The starting design was a 63-residue minibinder that laid a three-stranded sheet against shikimate dehydrogenase from Selenomonadaceae.

Target: MYTGKTKNLGVIGYPIKHSLSPVIQNAAIAKAGLDYTYIAMPIAPEDLKVAVEGLKAINFSGFNVTIPHKLAIMQYLDEIDDTAKFIGAVNTVKIDNGKLYGYNTDVIGFINPLLKEGFDLKDKTAVILGAGGASRAIICGLIKHGVKRIVIGVRNQAKGAKLAEGFADLVSIEAFEWHDEKFVSWLMKADLLVNTTPLGMFPNVDNMPPVDWDKVNKNAFVYDIIYTPAETRFLQEAKKHGHKILNGERMLAEQGAASLRYWTGADVDVDIMVKTLREYLATNK

Starting design: EKTYTLEIYKYENKFGETFYYMTVEDSDGNFRDPEIDDDLLDYVINIDDPDELEEFLKEFLGV

Folding the sequences together gives this model.
Amino acid sequence: MYTGKTKNLGVIGYPIKHSLSPVIQNAAIAKAGLDYTYIAMPIAPEDLKVAVEGLKAINFSGFNVTIPHKLAIMQYLDEIDDTAKFIGAVNTVKIDNGKLYGYNTDVIGFINPLLKEGFDLKDKTAVILGAGGASRAIICGLIKHGVKRIVIGVRNQAKGAKLAEGFADLVSIEAFEWHDEKFVSWLMKADLLVNTTPLGMFPNVDNMPPVDWDKVNKNAFVYDIIYTPAETRFLQEAKKHGHKILNGERMLAEQGAASLRYWTGADVDVDIMVKTLREYLATNK
Amino acid sequence: EKTYTLEIYKYENKFGETFYYMTVEDSDGNFRDPEIDDDLLDYVINIDDPDELEEFLKEFLGV
Repeated sequence: MYTGKTKNLGVIGYPIKHSLSPVIQNAAIAKAGLDYTYIAMPIAPEDLKVAVEGLKAINFSGFNVTIPHKLAIMQYLDEIDDTAKFIGAVNTVKIDNGKLYGYNTDVIGFINPLLKEGFDLKDKTAVILGAGGASRAIICGLIKHGVKRIVIGVRNQAKGAKLAEGFADLVSIEAFEWHDEKFVSWLMKADLLVNTTPLGMFPNVDNMPPVDWDKVNKNAFVYDIIYTPAETRFLQEAKKHGHKILNGERMLAEQGAASLRYWTGADVDVDIMVKTLREYLATNK
Repeated sequence: EKTYTLEIYKYENKFGETFYYMTVEDSDGNFRDPEIDDDLLDYVINIDDPDELEEFLKEFLGV
């Protein structure tokens, strides 16, 4: 029951009405018996400052941040977690005694599903397909968990090189156009192969990055951050070649759970978030 | 009569990396908002035939 004692959470973005966060967050809140609610809050870029001041004034406990505010929000925060600073983006704000604390839970979101599967990243070679919006958080997570080497395969080599350059002092990292023979050679050594591109996302489910599957290290773990569909063509091919696979469903749930832990300090049932996500997607579009 | 809303958002991070997101919603409530690449962006902004645009939007939404 929503009462005057209920604490408020939400997500800011523009547009926002199709966010999956209210669905999965309210499921986790209910499962944990927490007196919180989570709403979607459409905030245009020009209104960000006044909206943040308003959320403070009405005692919101915190909020998620998505496009287009992940960078601009940082100027209004009292403190920013070092990982969020390093990524250059904040997706989670905690409000505590009138102060705003910024975090980025995408690192945890990407990494925790791998750890749950028992995958040990230390001294491994990770091959990443794409250089999109999720790539910095993924690279950050890999570095923090002791990966030996990161190899980026992209359609646009210059974009991949720019991304790699930002991490060159921290890890062995190099980008290639993904048809380059050198990139194909690295597939033979991949311990982890990650799709970070939108190729294969609904409705274009027959798309995937160009991977010569006969060249991929037979023992590679294959991870697609796409969750619609649950099994992309990329994952179907990986499974056909005997690889252990992972989709993006748990990544979405784990990043949300990490935010809820920051706000409430409660134990969060990630499994209920994943279940709720799957049920919602099965009945909606 | 069916209507569509198409919006394209450009996002640039502090490292000078540019990303594009395209949102499409129709009057029936079908919606998609993925990150898109430069080739898809260039194709969409150069469609000048309304019937071709509607076919693209239906395909993009999966309807």

Binder aromatics rested on target Pro15, His18, Ile67 and the Gly132–Gly133 loop, while acidic side chains paired with target Lys17, Arg136 and Arg155. All structures and outcomes here were computed, and no affinity was measured. Each mutant was compared with the reference, the best design up to that point.

## Mutant 1

Y9V/G16W replaced Tyr9, which lay against target Pro15, and Gly16, which grazed target Lys162. The mutant was a poorer predicted binder and could not be placed reliably. Valine may have been too short to cover the proline, or tryptophan too bulky.

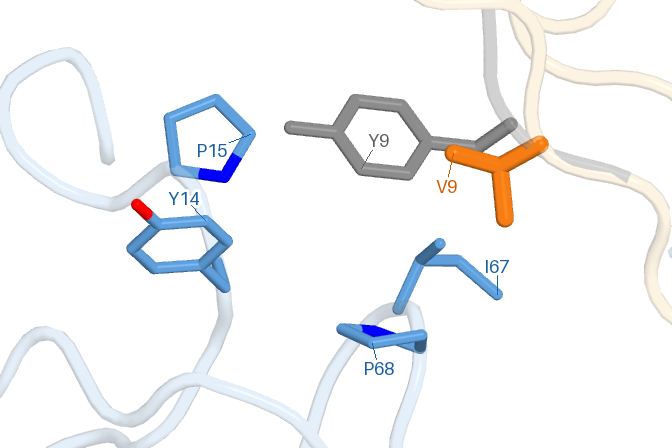
Y9V near target Tyr14, Pro15, Ile67 and Pro68, with the old side chain gray, the new one orange and target residues blue. These views use one predicted model apiece and draw its polar contacts as dashes; only those that persist from model to model count as bonds in the text.

## Mutant 2

In Y11E/D33M, Tyr11 had packed against target Ile67, and Asp33 had lacked a stable partner. The pair was predicted to be advantageous and became the reference. Glu11 only skimmed target residues 67–70, but Met33 settled onto target Pro15 and Ile67, plausibly because a flexible hydrophobic chain suited that nonpolar patch.

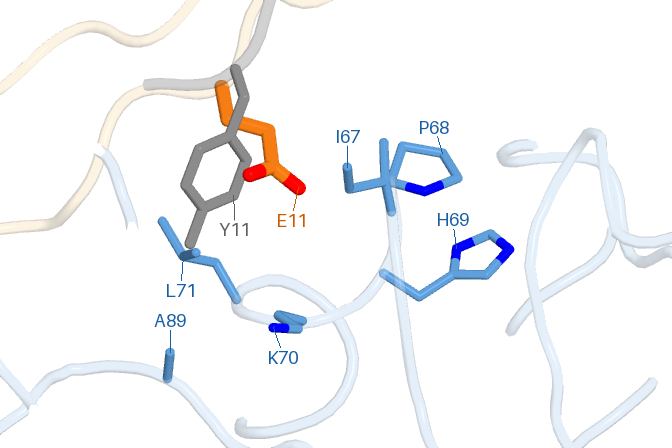
Y11E beside target Ile67, Pro68, His69 and Lys70.

## Mutant 3

K14A/F19Y/E35Y/G62Q altered Lys14 and Glu35, hydrogen-bonded to the backbones of target Lys85 and Gly133, respectively. Phe19 had covered target Gly132, Gly133 and Lys159, and Gly62 had brushed target Pro203. The mutant ranked worse, with an uncertain placement. Lost backbone bonds or crowding at the glycine loop could explain this.

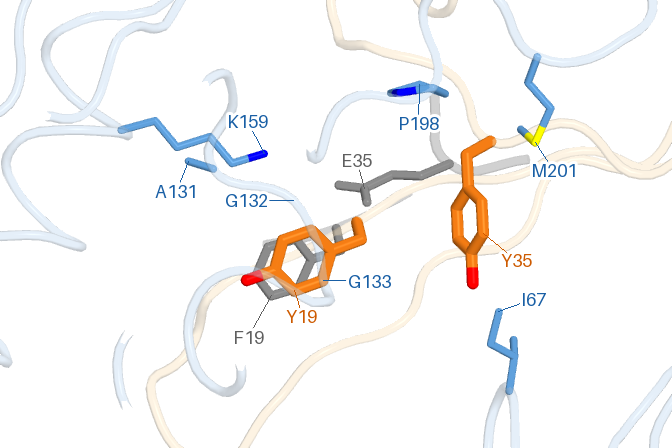
F19Y and E35Y around target Gly132, Gly133 and Lys159.

## Mutant 4

P34R/D39E changed Pro34, which lightly touched target Met201, and Asp39, salt-bridged to target Arg155. Predicted binding was essentially unchanged, so neither was kept. Arg34 reached target Pro198 and Asn204, and Glu39 preserved the bridge, but the loss of binder Glu25's hydrogen bond to target His18 may have offset any gain.

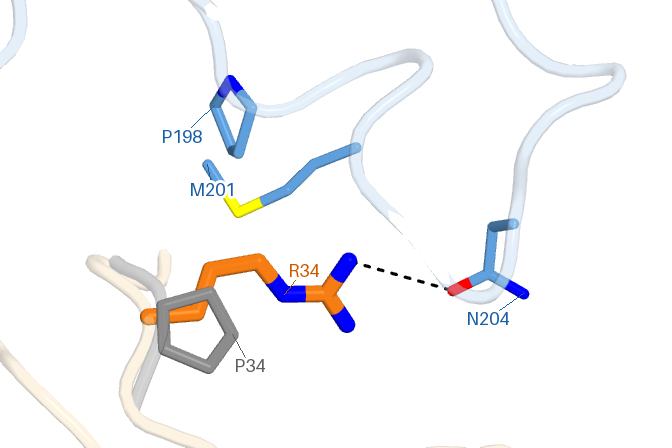
P34R near target Pro198, Met201 and Asn204.

## Mutant 5

F31H/L61F replaced Phe31, seated on target Pro15 and His18, and Leu61, at the edge of target Phe202 and Pro203. This was expected to hurt binding, and no dependable pose emerged. The more polar histidine perhaps covered its patch less well, although Phe61 could also have been responsible.

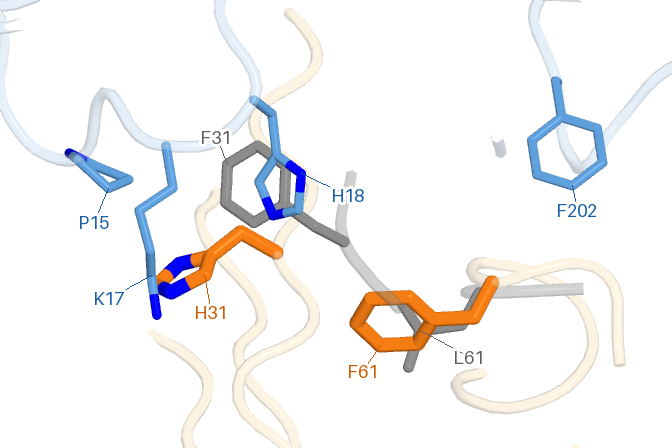
F31H and L61F with target Pro15, His18 and Phe202.

## Mutant 6

E12K/K14E/E35K/D38L reversed the charges of the backbone-bonding Lys14 and Glu35, and of Glu12, which grazed target Leu71. Asp38 had sat loosely by target Arg155. The set was predicted to be severely damaging and left the binding mode unresolved. Lysine cannot accept a hydrogen bond as glutamate does, and the added positive charge probably suited this basic surface poorly.

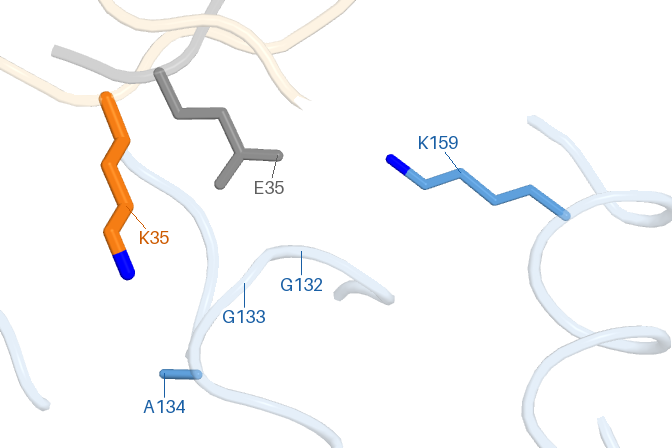
E35K beside target Gly132, Gly133 and Lys159.

## Mutant 7

Before E11L/Y21R/E25Q/L61M, Tyr21 packed on target Ile67 and Glu25 bonded to target Lys17 and His18, while Glu11 and Leu61 made only glancing contacts. The mutant ranked far worse and had no convincing pose. Placing a charge against isoleucine and removing a salt bridge were both plausible causes.

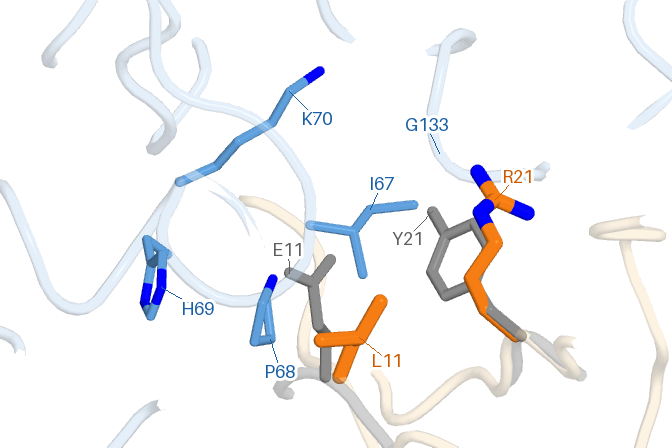
Y21R and E11L, overlaid on the earlier pose, near target Ile67, Pro68 and Lys70.

## Mutant 8

D39E/K58R lengthened the acid facing target Arg155 and exchanged Lys58, which had no lasting target contact. Both were predicted to be tolerated, without gain, and the reference stayed. Glu39 held the bridge and Arg58 remained uninvolved, suggesting that either acid could serve at position 39.

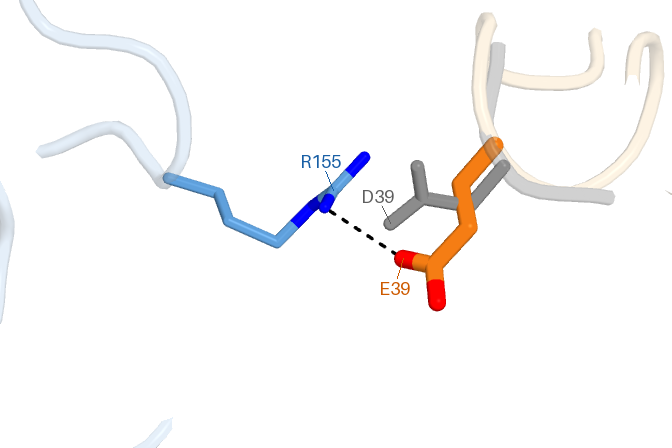
D39E facing target Arg155.

## Mutant 9

E7Y/K14R/P34R/Y43E replaced Glu7 and Pro34, barely in contact with target Pro15 and Met201, respectively, along with Lys14, bonded to target Lys85, and the noncontacting Tyr43. A better predicted binder resulted and became the reference. Tyr7 packed on target Tyr14 and Pro15, Arg14 kept the backbone bond, and Arg34 engaged target Pro198, Phe202 and Asn204, though binder Arg32 and Met33 lost some contacts. Since P34R had brought no net gain alongside D39E, the new aromatic packing was a likely, but unisolated, contributor.

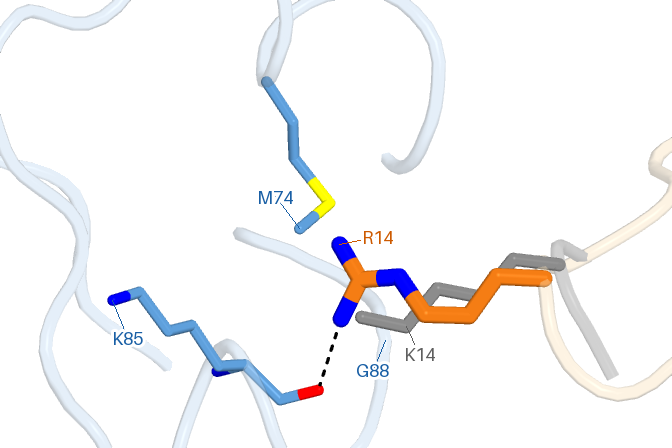
K14R near target Met74, Lys85 and Gly88.

## Mutant 10

F15Y/R32H changed Phe15, which lay on target Arg136, and Arg32, which lay on target Phe202. The pair was predicted to strengthen binding and was carried forward. Tyr15 added a hydrogen bond to the backbone of target Phe86. His32 bonded to the backbone of target Phe202 and packed on Met201 and Pro203, while binder Arg34 released target Asn204. The compact ring may have fitted this loop better than arginine.

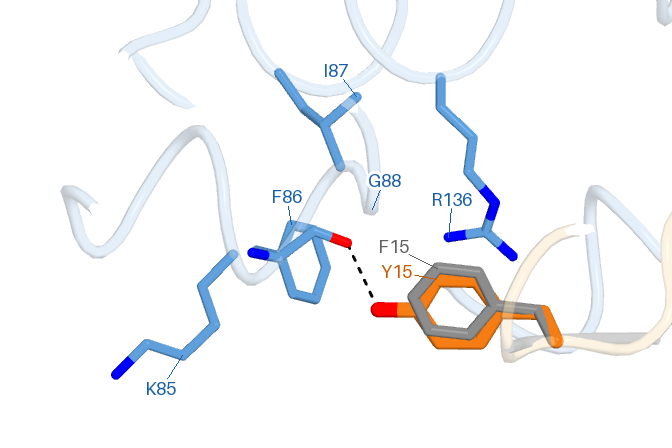
F15Y beside target Phe86 and Arg136.

## Mutant 11

Y9F/N13Q/Y21P/D39E involved Tyr9, now hydrogen-bonded to the backbone of target Tyr14, and Tyr21, resting on target Ile67. Asn13 had grazed target Leu71 and Arg136, and Asp39 had paired with target Arg155. Predicted binding was much poorer, with no trustworthy placement. Proline probably disrupted the middle strand, and Phe9 lacked tyrosine's bonding hydroxyl.

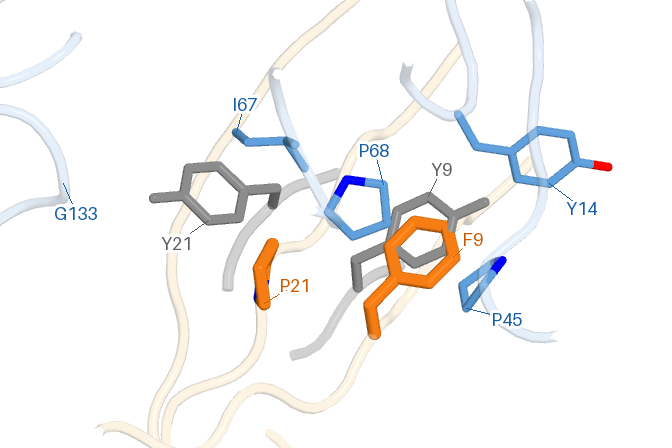
Y9F and Y21P near target Tyr14, Ile67 and Pro68.

## Mutant 12

In N13G/T18S/E25S/F60Y, Glu25 had packed on target Pro15, while Asn13, Thr18 and Phe60 had just reached target Leu71, Lys159 and Pro203, respectively. The mutant ranked far worse. Both serines lacked steady contacts, and Gly13 and Tyr60 remained marginal. These small changes did not explain so large a fall, although glycine may have loosened the sheet.

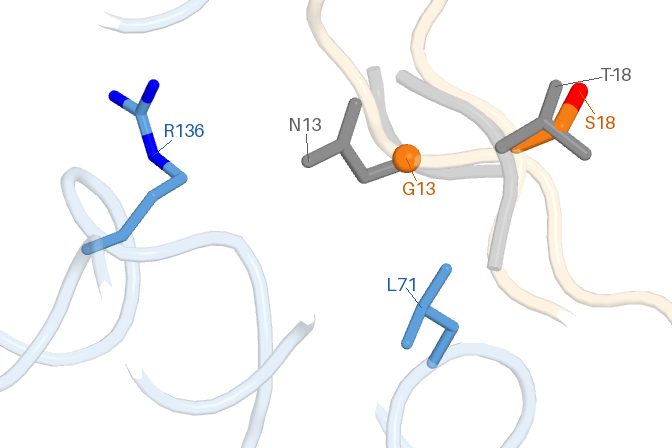
N13G and T18S with target Leu71 and Arg136.

## Mutant 13

Y7Q/F31M removed the rings lying on target Tyr14 and Pro15 (Tyr7) and on target His18 (Phe31). This was predicted to weaken binding. Met31 still covered target Pro15 and His18, and binder Glu25 regained its bridge to target Lys17, but Gln7 scarcely reached target Tyr14. Lost aromatic packing was the likeliest reason.

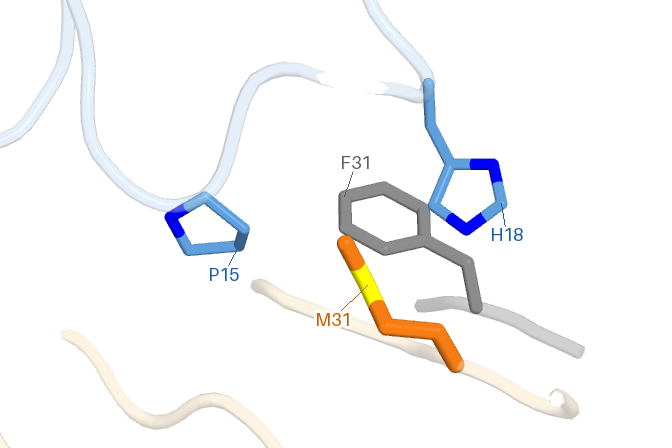
F31M against target Pro15 and His18.

## Mutant 14

G29S/F31W/M33R/L61F altered Gly29 and Phe31, both by target His18, Met33 on target Ile67, and the peripheral Leu61. It was expected to hurt binding greatly. Ser29 hydrogen-bonded to target Lys17 and His18, Arg33 bonded to the backbones of target Tyr14 and Pro15, and Trp31 stayed on His18. However, binder Tyr9 and His32 lost their backbone bonds, and burying arginine in a nonpolar patch may have cost more than its new bonds returned.

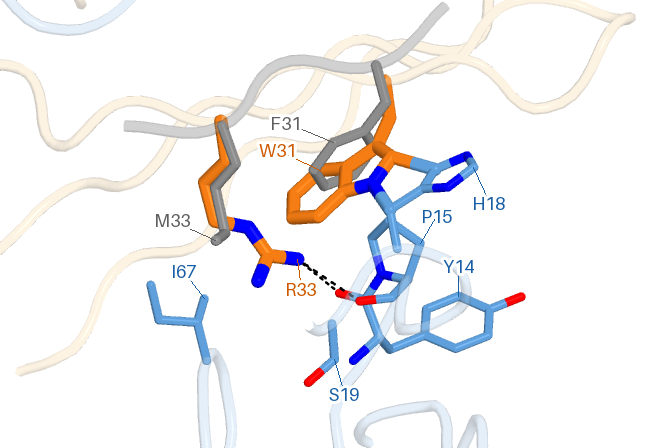
M33R and F31W near target Tyr14, Pro15, His18 and Ile67.

## Mutant 15

E11K/E25N/D37S/D39K removed four acids: Glu11 on target Leu71, Glu25 on target Pro15, and Asp37 and Asp39, both paired with target Arg155. The mutant was a far poorer predicted binder and could not be confidently positioned. The salt bridges could no longer form, and Lys39 probably repelled the arginine.

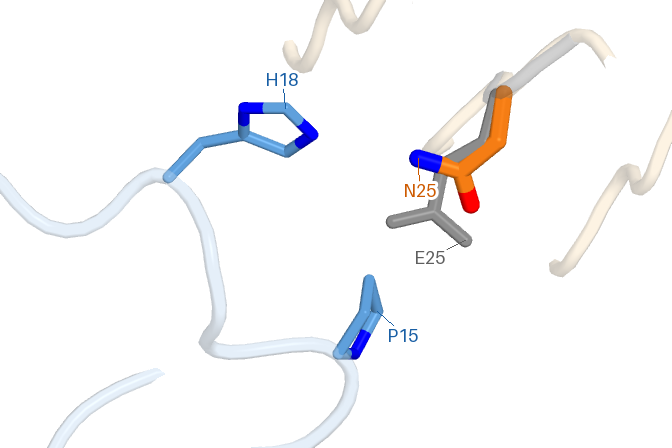
E25N, overlaid on the earlier pose, beside target Pro15 and His18.

## Mutant 16

Y15F/T23A/D26A/D39E changed Tyr15, which touched target Phe86 and Arg136, Thr23 on target Pro15, the noncontacting Asp26, and Asp39 at target Arg155. The mutant ranked better and became the reference. Phe15 gave up target Phe86, suggesting that the hydroxyl was dispensable. Ala23 and Glu39 kept their predecessors' contacts, and binder Tyr9 gained target Ile67. The smaller alanine may have allowed closer seating, but the contacts did not settle the cause.

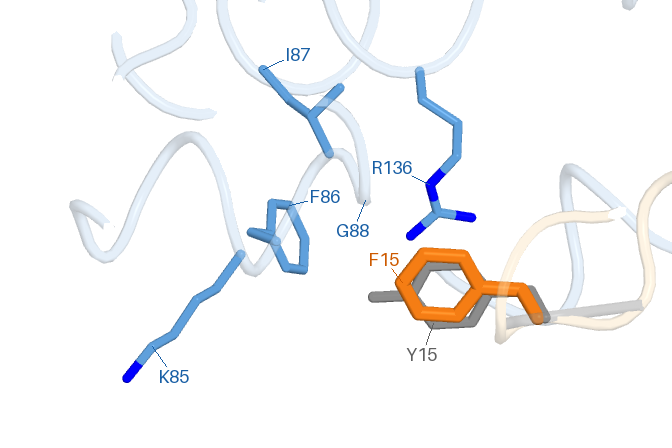
Y15F beside target Phe86 and Arg136.

## What the predictions favored

Mutant 16 was the best design overall, ranking far above the start with a confidently modelled interface. It carried E7Y/Y11E/K14R/T23A/D26A/R32H/D33M/P34R/D39E/Y43E.

Final design: EKTYTLYIYKEENRFGETFYYMAVEASDGNFHMREIDDELLDEVINIDDPDELEEFLKEFLGV

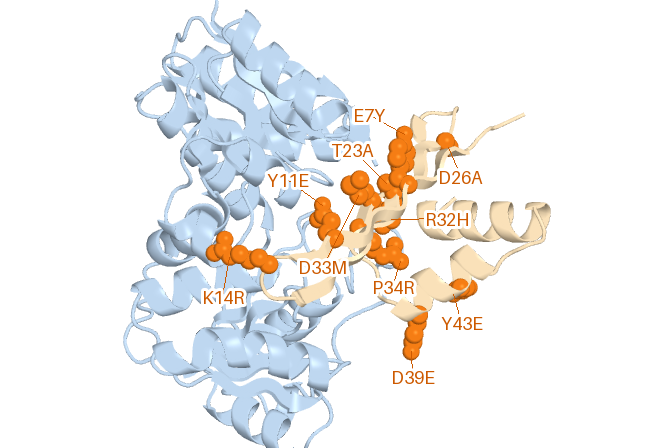
The final complex, with the target pale blue, the binder pale orange and side chains that differ from the start as orange spheres.

Because substitutions always came in groups, individual preferences remained inferences. The predictions favored covering target Tyr14, Pro15, His18 and Ile67 with aromatics at binder positions 7, 9, 21 and 31, methionine at 33 and a small residue at 23. Binder Phe19 and Glu35 suited the target's glycine loop, His32 and Arg34 its Pro198–Pro203 stretch, and a basic residue at 14 the backbone of its Lys85. Target Arg136 was met by a ring at 15 and an acid at 17, and target Arg155 by acids at 37–39. Glutamates at binder positions 11 and 25 were also best retained.

The predictions disfavored replacing these acids with lysine or neutral residues, putting arginine against target Ile67, and introducing proline or glycine into the strands. Extra hydrogen bonds alone did not ensure a better predicted binder.